Designing an antibody Fv against a YlxR family protein

The target is a bacterial protein of the YlxR family.

Target sequence: MSRRQEKKAPIRTCLGCGKKAEKQHFARLVVVNGQIAVDSQCRIAGRGAYCCRQEQCFRVLLKKERKLARALRCESLQWPDDRASLMNNVIKTEL

Starting Fv: VH: QVQLVQSGAEVRKPGASVKVSCKASGDSFSSAVFSWVRQAPGQGLEWMGGILPFLKEINYAQAFQGRVTITANESTSTAYMELSSLRSEDTAIYYCARDDSWSPYLVYWGAGTLVTVSS VL: DIQMTQSPSTLSASIGDRVTITCRASEGISNYLAWYQQKPGKAPKLLIYKASKLQSGAPSRFSGSGSGTDFTLTISSLQPDDFATYYCQQSDTLPYTFGGGTKLEIK

A model of the two together, with the target as the first chain:
């Protein structure tokens, strides 16, 4: 966790497991050009969905497509072909 | 490689219960969804319910609510389905099936367990 | 529960034919639909997911289309290995119901 985020952050819920924590503890997922992407710098405008930086939570999130689509205000979702690369971006270490 | 090994055929009388096991090999047991699907002789497929072990999230089809109990044991990587108050129309092959951990679609299937209910 | 209606229940066709099987949902299910193939004495096998996406290892002659309530499985040129029963399944709303099946027989 970066010390640059010393201000009180809003509480978010992991859509995989339901854990509640400050948003910096989660990966933020957004839709870019119709596809799911990780918004690592929290710069993309619009609805975000949040997930723990843990493989199990991301795998569960992948199965809850309808719930995720609703959270992102999309009718349906498109996943990138390389879901393993997307996973790595969700769980990557800060070092 | 994921493989699902189900317990052997069962014969029961009406009113009894049966418990079928499904031992999974491979990784990702806790984050996969395990479903139970039955098929009566000459009939179609019927989804009974499913479990996501990681969250202990269990869902049942309404037709089986109150009669079916689905459980999982993570330490043995085994899913279970128990059906109570058996009737002759419960005679069927009972399949366990698992998703591929990346999507909710049933990619891996067991060979099925024949349960015969006769008086 | 969402009812899934397949038609026809039995279809006879010749090798080389283009075959179309339909599946209708009682409510809108977006594109959350899968197609399974089952041969006698065997467990079902996933062919198509998310209405139109071909499962890894499935032959390219299989394709799916549709959204909302009306869905189609197409076999572009029927092969002997395609003699089987086909089931649709919705995964939009629990319980994840199956269609009644279409038995494909070779003339």
């Amino acid at each position: 966790m970066s010390r640059r985020q010393e201000k009180k952050a809003p509480i978010r819920t992991c859509l995989g497991c339901g854990k509640k924590a400050e948003k910096q503890h989660f990966a933020r997922l957004v839709v870019v050009n119709g596809q799911i992407a990780v918004d690592s710098q929290c710069r993309i405008a619009g609805r975000g969905a949040y997930c723990c930086r843990q493989e199990q939570c991301f795998r569960v999130l992948l199965k809850k497509e309808r719930k995720l689509a609703r959270a992102l205000r999309c009718e349906s979702l498109q996943w990138p072909d390389d879901r393993a690369s997307l996973m790595n971006n969700v769980i990557k270490t800060e070092l | 490689q994921v493989q699902l090994v189900q317990s052997g055929a069962e014969v029961r009388k009406p009113g009894a219960s049966v418990k079928v096991s499904c031992k999974a090999s491979g990784d990702s047991f806790s984050s996969a969804v395990f479903s139970w699907v039955r098929q009566a002789p000459g009939q179609g497929l019927e989804w009974m319910g499913g479990i996501l072990p990681f969250l202990k999230e269990i869902n049942y089809a309404q037709a089986f609510q109150g009669r079916v109990t689905i459980t999982a044991n993570e330490s043995t990587s085994t899913a279970y389905m128990e059906l109570s108050s058996l009737r002759s129309e419960d005679t069927a092959i009972y399949y366990c099936a698992r998703d591929d951990s990346w999507s909710p679609y049933l990619v891996y299937w067991g060979a099925g367990t024949l349960v015969t209910v006769s008086s | 529960d969402i009812q899934m209606t397949q038609s026809p229940s039995t279809l006879s066709a010749s090798i080389g034919d283009r075959v179309t099987i339909t599946c209708r949902a009682s409510e809108g299910i977006s594109n959350y639909l899968a197609w399974y193939q089952q041969k006698p004495g065997k467990a079902p096998k996933l062919l198509i997911y998310k209405a139109s996406k071909l499962q890894s290892g499935a032959p390219s002659r299989f394709s799916g289309s549709g959204s909302g309530t009306d869905f189609t499985l197409t076999i572009s040129s029927l092969q002997p290995d395609d003699f089987a029963t086909y089931y649709c399944q919705q995964s939009d709303t629990l319980p994840y119901t199956f269609g009644g099946g279409t038995k494909l027989e070779i003339k």

The site comprises helical residues within Q56–R66 and R83–M87, plus loop residues G16, C17, K64 and E75–Q78. Binder residues are marked HC (heavy chain) or LC (light chain) and numbered sequentially along each chain; unmarked residues are the target's. Each trial alters the template, the best design so far. All structures and binding effects here are inferred by computation, not observed.

1. Problem: HC V33 in CDR-H1 grazes K63, while LC Y32 in CDR-L1 lies against E65 and R66. What does HC V33→I / LC Y32→T do? Solution: Predicted binding is about unchanged, and the template stays. The isoleucine rests against K63, but the threonine makes no lasting contact. Gains and losses may cancel, or neither may matter much.

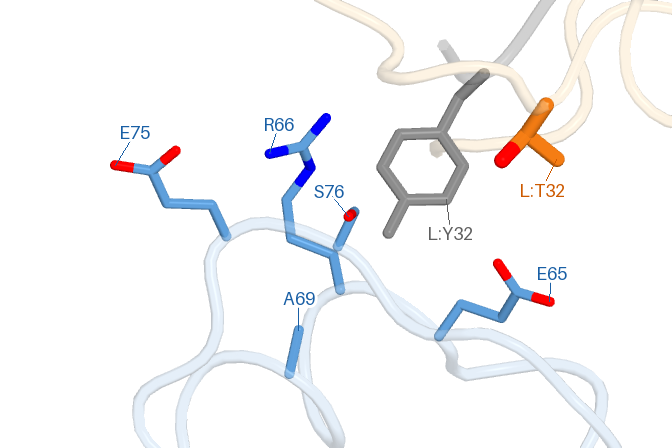
LC Y32→T near E65, R66 and S76, with the old side chain gray, the new one orange and target residues blue. Throughout, dashed lines are the polar contacts of just the one model drawn; the text follows the consensus of the predictions, so the two can differ.

2. Problem: HC P104 in CDR-H3 contacts K63. In CDR-L1, LC S30 skims R66, E75 and S76, and LC N31 skims S76. How does HC P104→I / LC S30→V / LC N31→D fare? Solution: It is predicted to improve binding and becomes the template. The isoleucine only brushes K63, but the valine meets E75, and both the aspartate and LC K50 hydrogen-bond to S76. A closer fit to this loop may help, though no substitution can be credited alone.

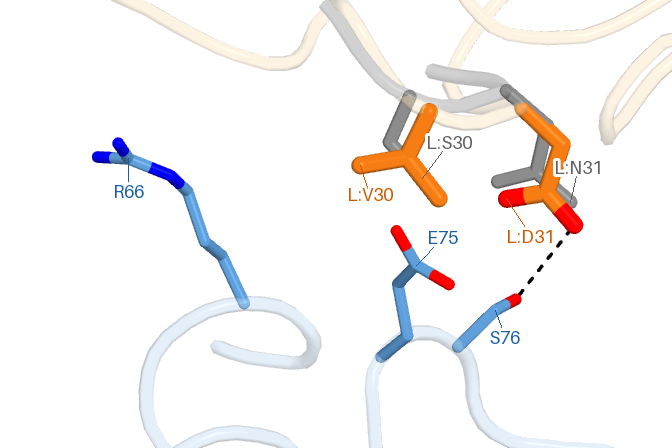
LC S30→V / LC N31→D beside R66, E75 and S76.

3. Problem: HC S30 hydrogen-bonds to Q56, and HC F54 in CDR-H2 covers C17, Q56, C57 and V60. HC S101 contacts R59 and forms backbone hydrogen bonds with R59 and K63. What follows from HC S30→D / HC F54→L / HC S101→T? Solution: The set is predicted to diminish binding and is dropped. The aspartate loses the Q56 bond, the leucine reaches only Q56 and V60, and the threonine keeps only the K63 bond. Thinner coverage of the helix may be responsible.

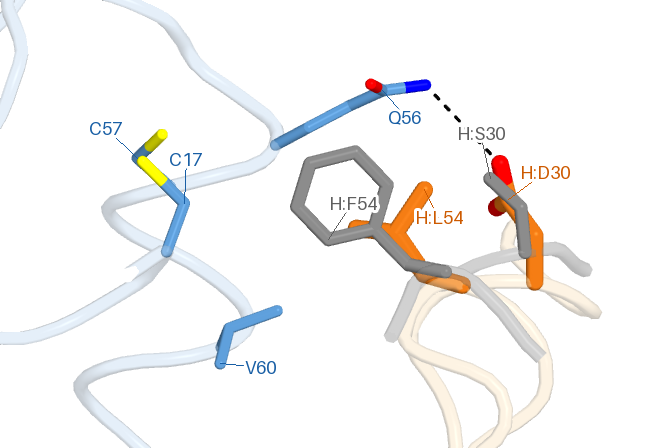
HC F54→L / HC S30→D with C17, Q56, C57 and V60.

4. Problem: HC S31 in CDR-H1 sits against Q56 and R59, with a backbone hydrogen bond to K63. What is the effect of HC S31→T? Solution: This substitution is predicted to boost binding and is carried forward. Threonine keeps those contacts and adds V60. Its extra methyl group probably suits that nonpolar surface, outweighing contacts lost by HC F54 and HC S101.

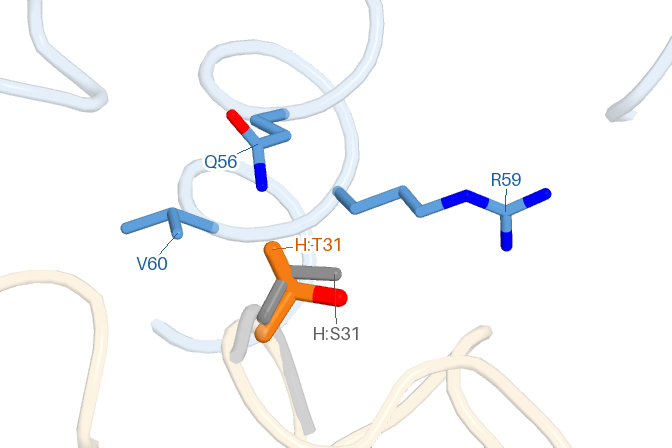
HC S31→T beside Q56, R59 and V60.

5. Problem: HC A32 lightly touches K63, and HC F54 now rests on Q56 and V60. How does HC A32→S / HC F54→N compare? Solution: It is predicted to impair binding severely and is discarded. The serine remains marginal, while the asparagine leaves V60 and hardly reaches Q56. HC T31 also loses its K63 bond. A small polar amide is probably a poor replacement for the ring against valine.

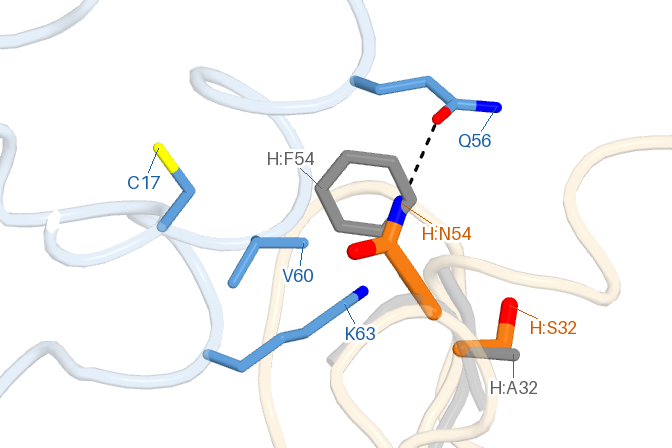
HC F54→N / HC A32→S with C17, Q56, V60 and K63.

6. Problem: HC L55 contacts C17 and V60, HC D99 forms a salt bridge with K63, and LC Y32 lies along E65 and R66. What happens with HC L55→K / HC D99→P / LC Y32→W? Solution: The trio is predicted to diminish binding greatly, so the template stands. No reliable bound arrangement emerges, leaving new contacts unknown. Putting charge on a nonpolar patch, removing the partner of K63 and enlarging the ring could each contribute.

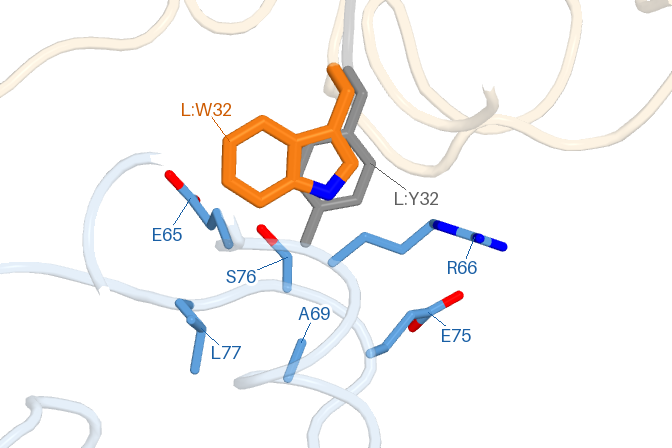
LC Y32→W, laid onto the template's pose, near E65, R66 and S76.

7. Problem: In CDR-H2, HC L52 touches V60 and HC L55 touches C17 and V60. HC S103 grazes L62 and K63. What does HC L52→F / HC L55→S / HC S103→L bring? Solution: It is predicted to impair binding sharply and is set aside. The phenylalanine spans V60, K63 and K64, but the serine disengages and the new leucine only skims K63 and R83. Lost nonpolar cover from HC L55 is a plausible cause, as is crowding by the ring.

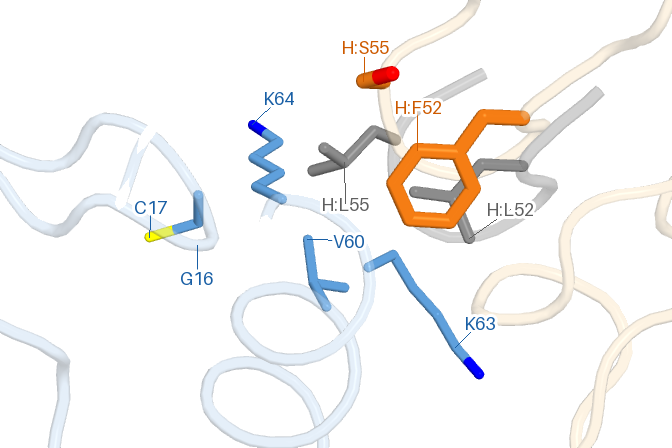
HC L55→S / HC L52→F with C17, V60, K63 and K64.

8. Problem: LC T93 in CDR-L3 has no persistent target contact. What comes of LC T93→D? Solution: Binding is predicted to hold level, and the template is retained. The aspartate makes no stable contact either, so its charge apparently finds no partner, even with R66 in the neighborhood.

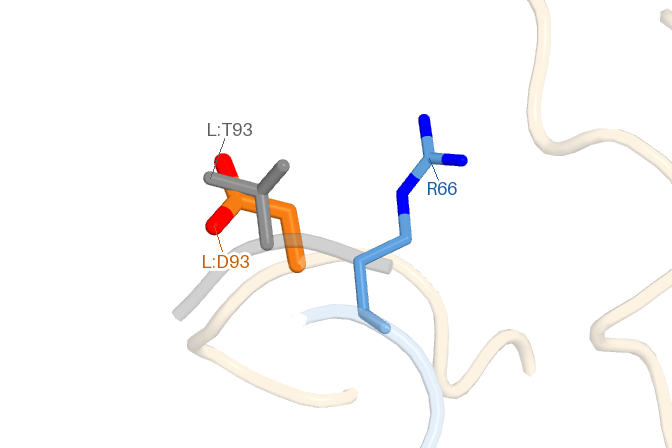
LC T93→D and the target's R66.

9. Problem: HC E57 in CDR-H2 pairs with K64, HC I104 brushes K63, and LC D31 hydrogen-bonds to S76. How does HC E57→R / HC I104→T / LC D31→G perform? Solution: The combination is predicted to diminish binding drastically and is rejected. The complex cannot be modelled with confidence. Arginine facing K64 would turn attraction into repulsion, a reasonable suspect, but the other substitutions may share the blame.

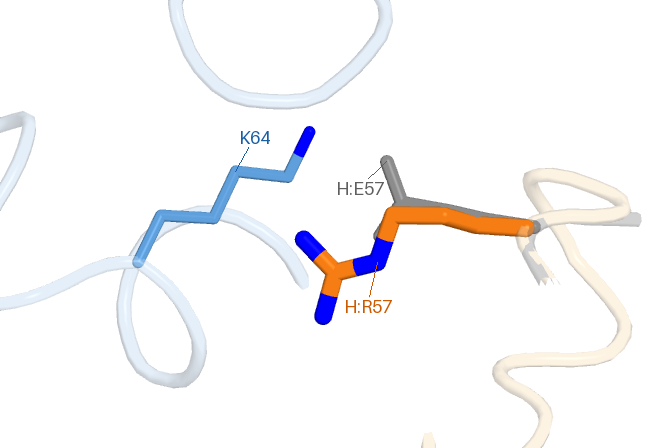
HC E57→R, laid onto the template's pose, with K64.

10. Problem: LC K50 in CDR-L2 forms a salt bridge with E65 and hydrogen-bonds to S76 and the L77 backbone. What does LC K50→R do? Solution: It is predicted to leave binding much the same and is not adopted. Arginine keeps the E65 and L77 interactions but loses S76, while LC K53 gains a bond to Q78. Either positive side chain seems to serve.

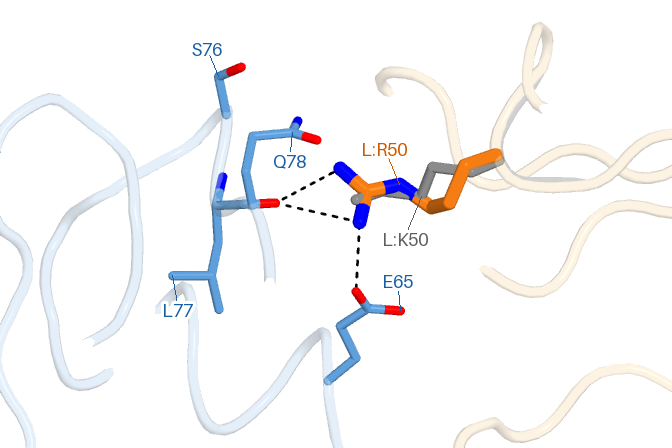
LC K50→R among E65, S76, L77 and Q78.

11. Problem: LC K50 again starts out engaging E65, S76 and L77. What is the result of LC K50→I? Solution: Isoleucine is predicted to impair binding, so lysine stays. The new side chain holds no lasting contact. It can neither pair with a carboxylate nor donate a hydrogen bond, which likely explains why it falls short of both lysine and arginine.

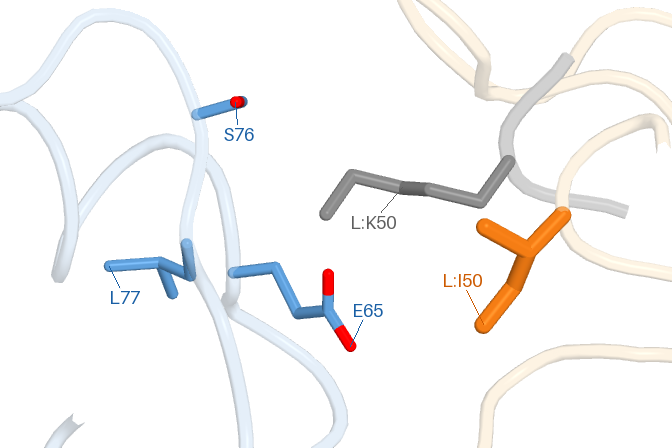
LC K50→I with E65, S76 and L77.

12. Problem: HC S30 bonds to Q56, HC D99 pairs with K63, and LC K50 engages E65, S76 and L77. What about HC S30→H / HC D99→H / LC K50→L? Solution: These are predicted to diminish binding steeply and are not kept. The model yields no trustworthy placement. Removing the charged partners of both K63 and E65 is a likely cause, although the individual effects cannot be separated.

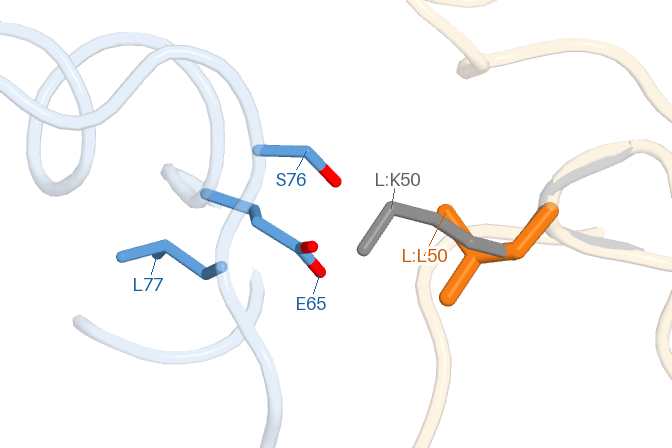
LC K50→L, laid onto the template's pose, with E65, S76 and L77.

13. Problem: HC S101 in CDR-H3 now only skims R59, L62 and K63, and LC D31 bonds to S76. How does HC S101→A / LC D31→E turn out? Solution: Little change in binding is predicted, and the template remains. The alanine forms a backbone hydrogen bond with R59, and the glutamate keeps the S76 bond while lying closer against that residue. Bonds lost by HC T31 and LC K50 may offset these gains.

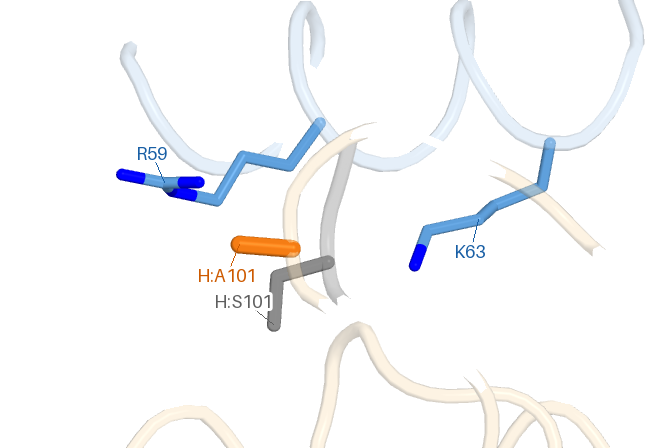
HC S101→A near R59 and K63.

14. Problem: HC L52 and HC F54 both lean on V60, and the latter also meets Q56. What follows from HC L52→V / HC F54→N? Solution: The pair is predicted to impair binding heavily and is dropped. The valine loses contact, the asparagine reaches only Q56, and HC T31 slips off Q56 and V60. As in trial 5, uncovering V60 appears costly, though HC F54→N is never tested alone.

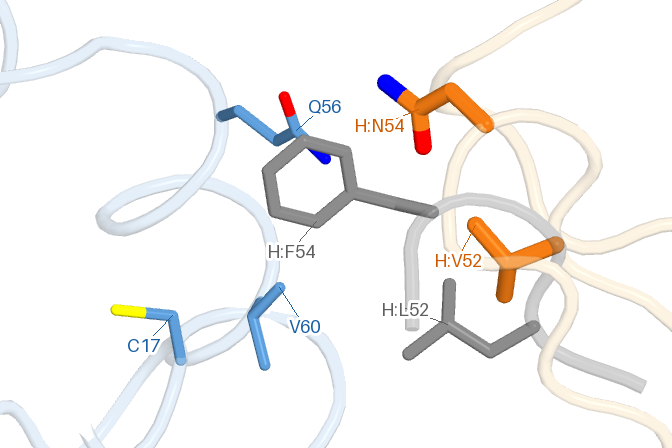
HC F54→N / HC L52→V with C17, Q56 and V60.

15. Problem: LC D31 hydrogen-bonds to S76. What does restoring the starting residue, LC D31→N, do? Solution: Predicted binding stays about level, and the aspartate is retained. The asparagine merely grazes S76, and LC K50 loses its bond there too. These bonds therefore seem to add little, and the aspartate probably does not explain trial 2 by itself.

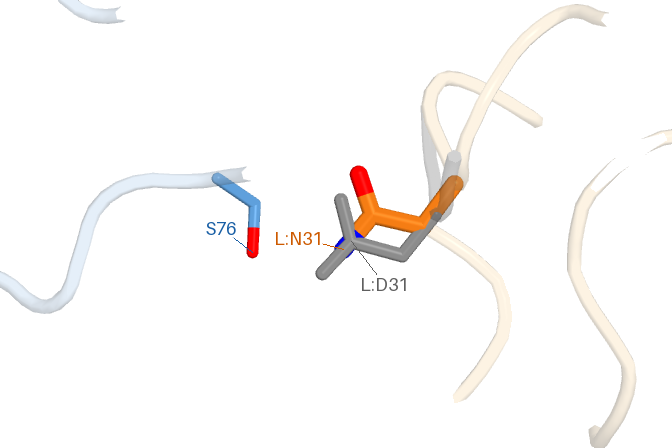
LC D31→N beside S76.

16. Problem: HC S101 lightly touches R59, L62 and K63, and LC Y32 rests against E65 and R66. What is the effect of HC S101→G / LC Y32→S? Solution: The pair is predicted to boost binding and becomes the template. The glycine forms a backbone hydrogen bond with R59 and HC I104 settles against K63. The serine makes no lasting contact, and LC D31 ends up close to the like-charged E65. Smaller residues may let the loops seat better, but the contacts do not clearly explain the gain or assign it to either substitution.

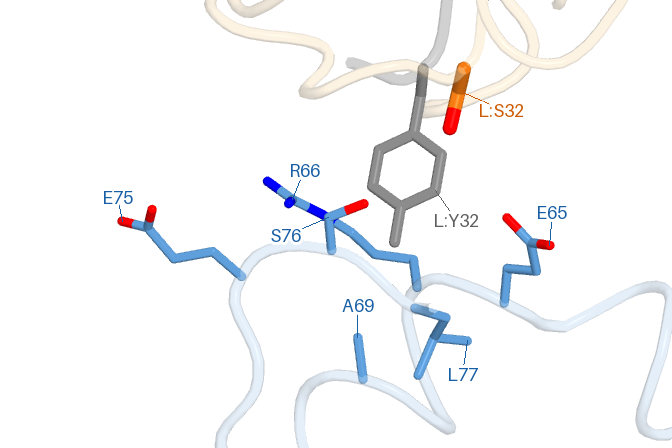
LC Y32→S near E65, R66, E75 and S76.

The best design comes from trial 16 and carries HC S31→T / HC S101→G / HC P104→I / LC S30→V / LC N31→D / LC Y32→S. It is predicted to bind far better than the starting Fv, with a confidently modelled interface.

Final Fv: VH: QVQLVQSGAEVRKPGASVKVSCKASGDSFSTAVFSWVRQAPGQGLEWMGGILPFLKEINYAQAFQGRVTITANESTSTAYMELSSLRSEDTAIYYCARDDGWSIYLVYWGAGTLVTVSS VL: DIQMTQSPSTLSASIGDRVTITCRASEGIVDSLAWYQQKPGKAPKLLIYKASKLQSGAPSRFSGSGSGTDFTLTISSLQPDDFATYYCQQSDTLPYTFGGGTKLEIK

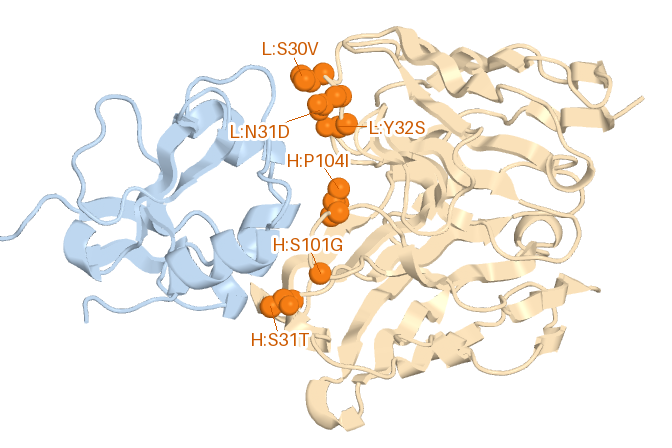
The final complex, with the target pale blue, the binder pale orange and side chains that differ from the start as orange spheres.

The predictions favor nonpolar cover around V60 and C17, supplied by HC L52, HC F54, HC L55 and the methyl-bearing HC T31. They also favor complementary charges: acidic HC D99, HC E57 and LC D92 against K63, K64 and R66, and lysine or arginine at LC 50 against E65. HC W102, never substituted, spreads its large ring across R59, L62, R83, A84 and M87. Small residues at HC 101 and LC 32 are favored as a pair, while LC 31 and LC 93 tolerate the polar alternatives tried.

The predictions argue against a nonpolar residue at LC 50. They also discourage shrinking the CDR-H2 hydrophobic residues or making them polar, and removing or reversing the charges at HC 57 and HC 99, although that evidence comes only from combined substitutions.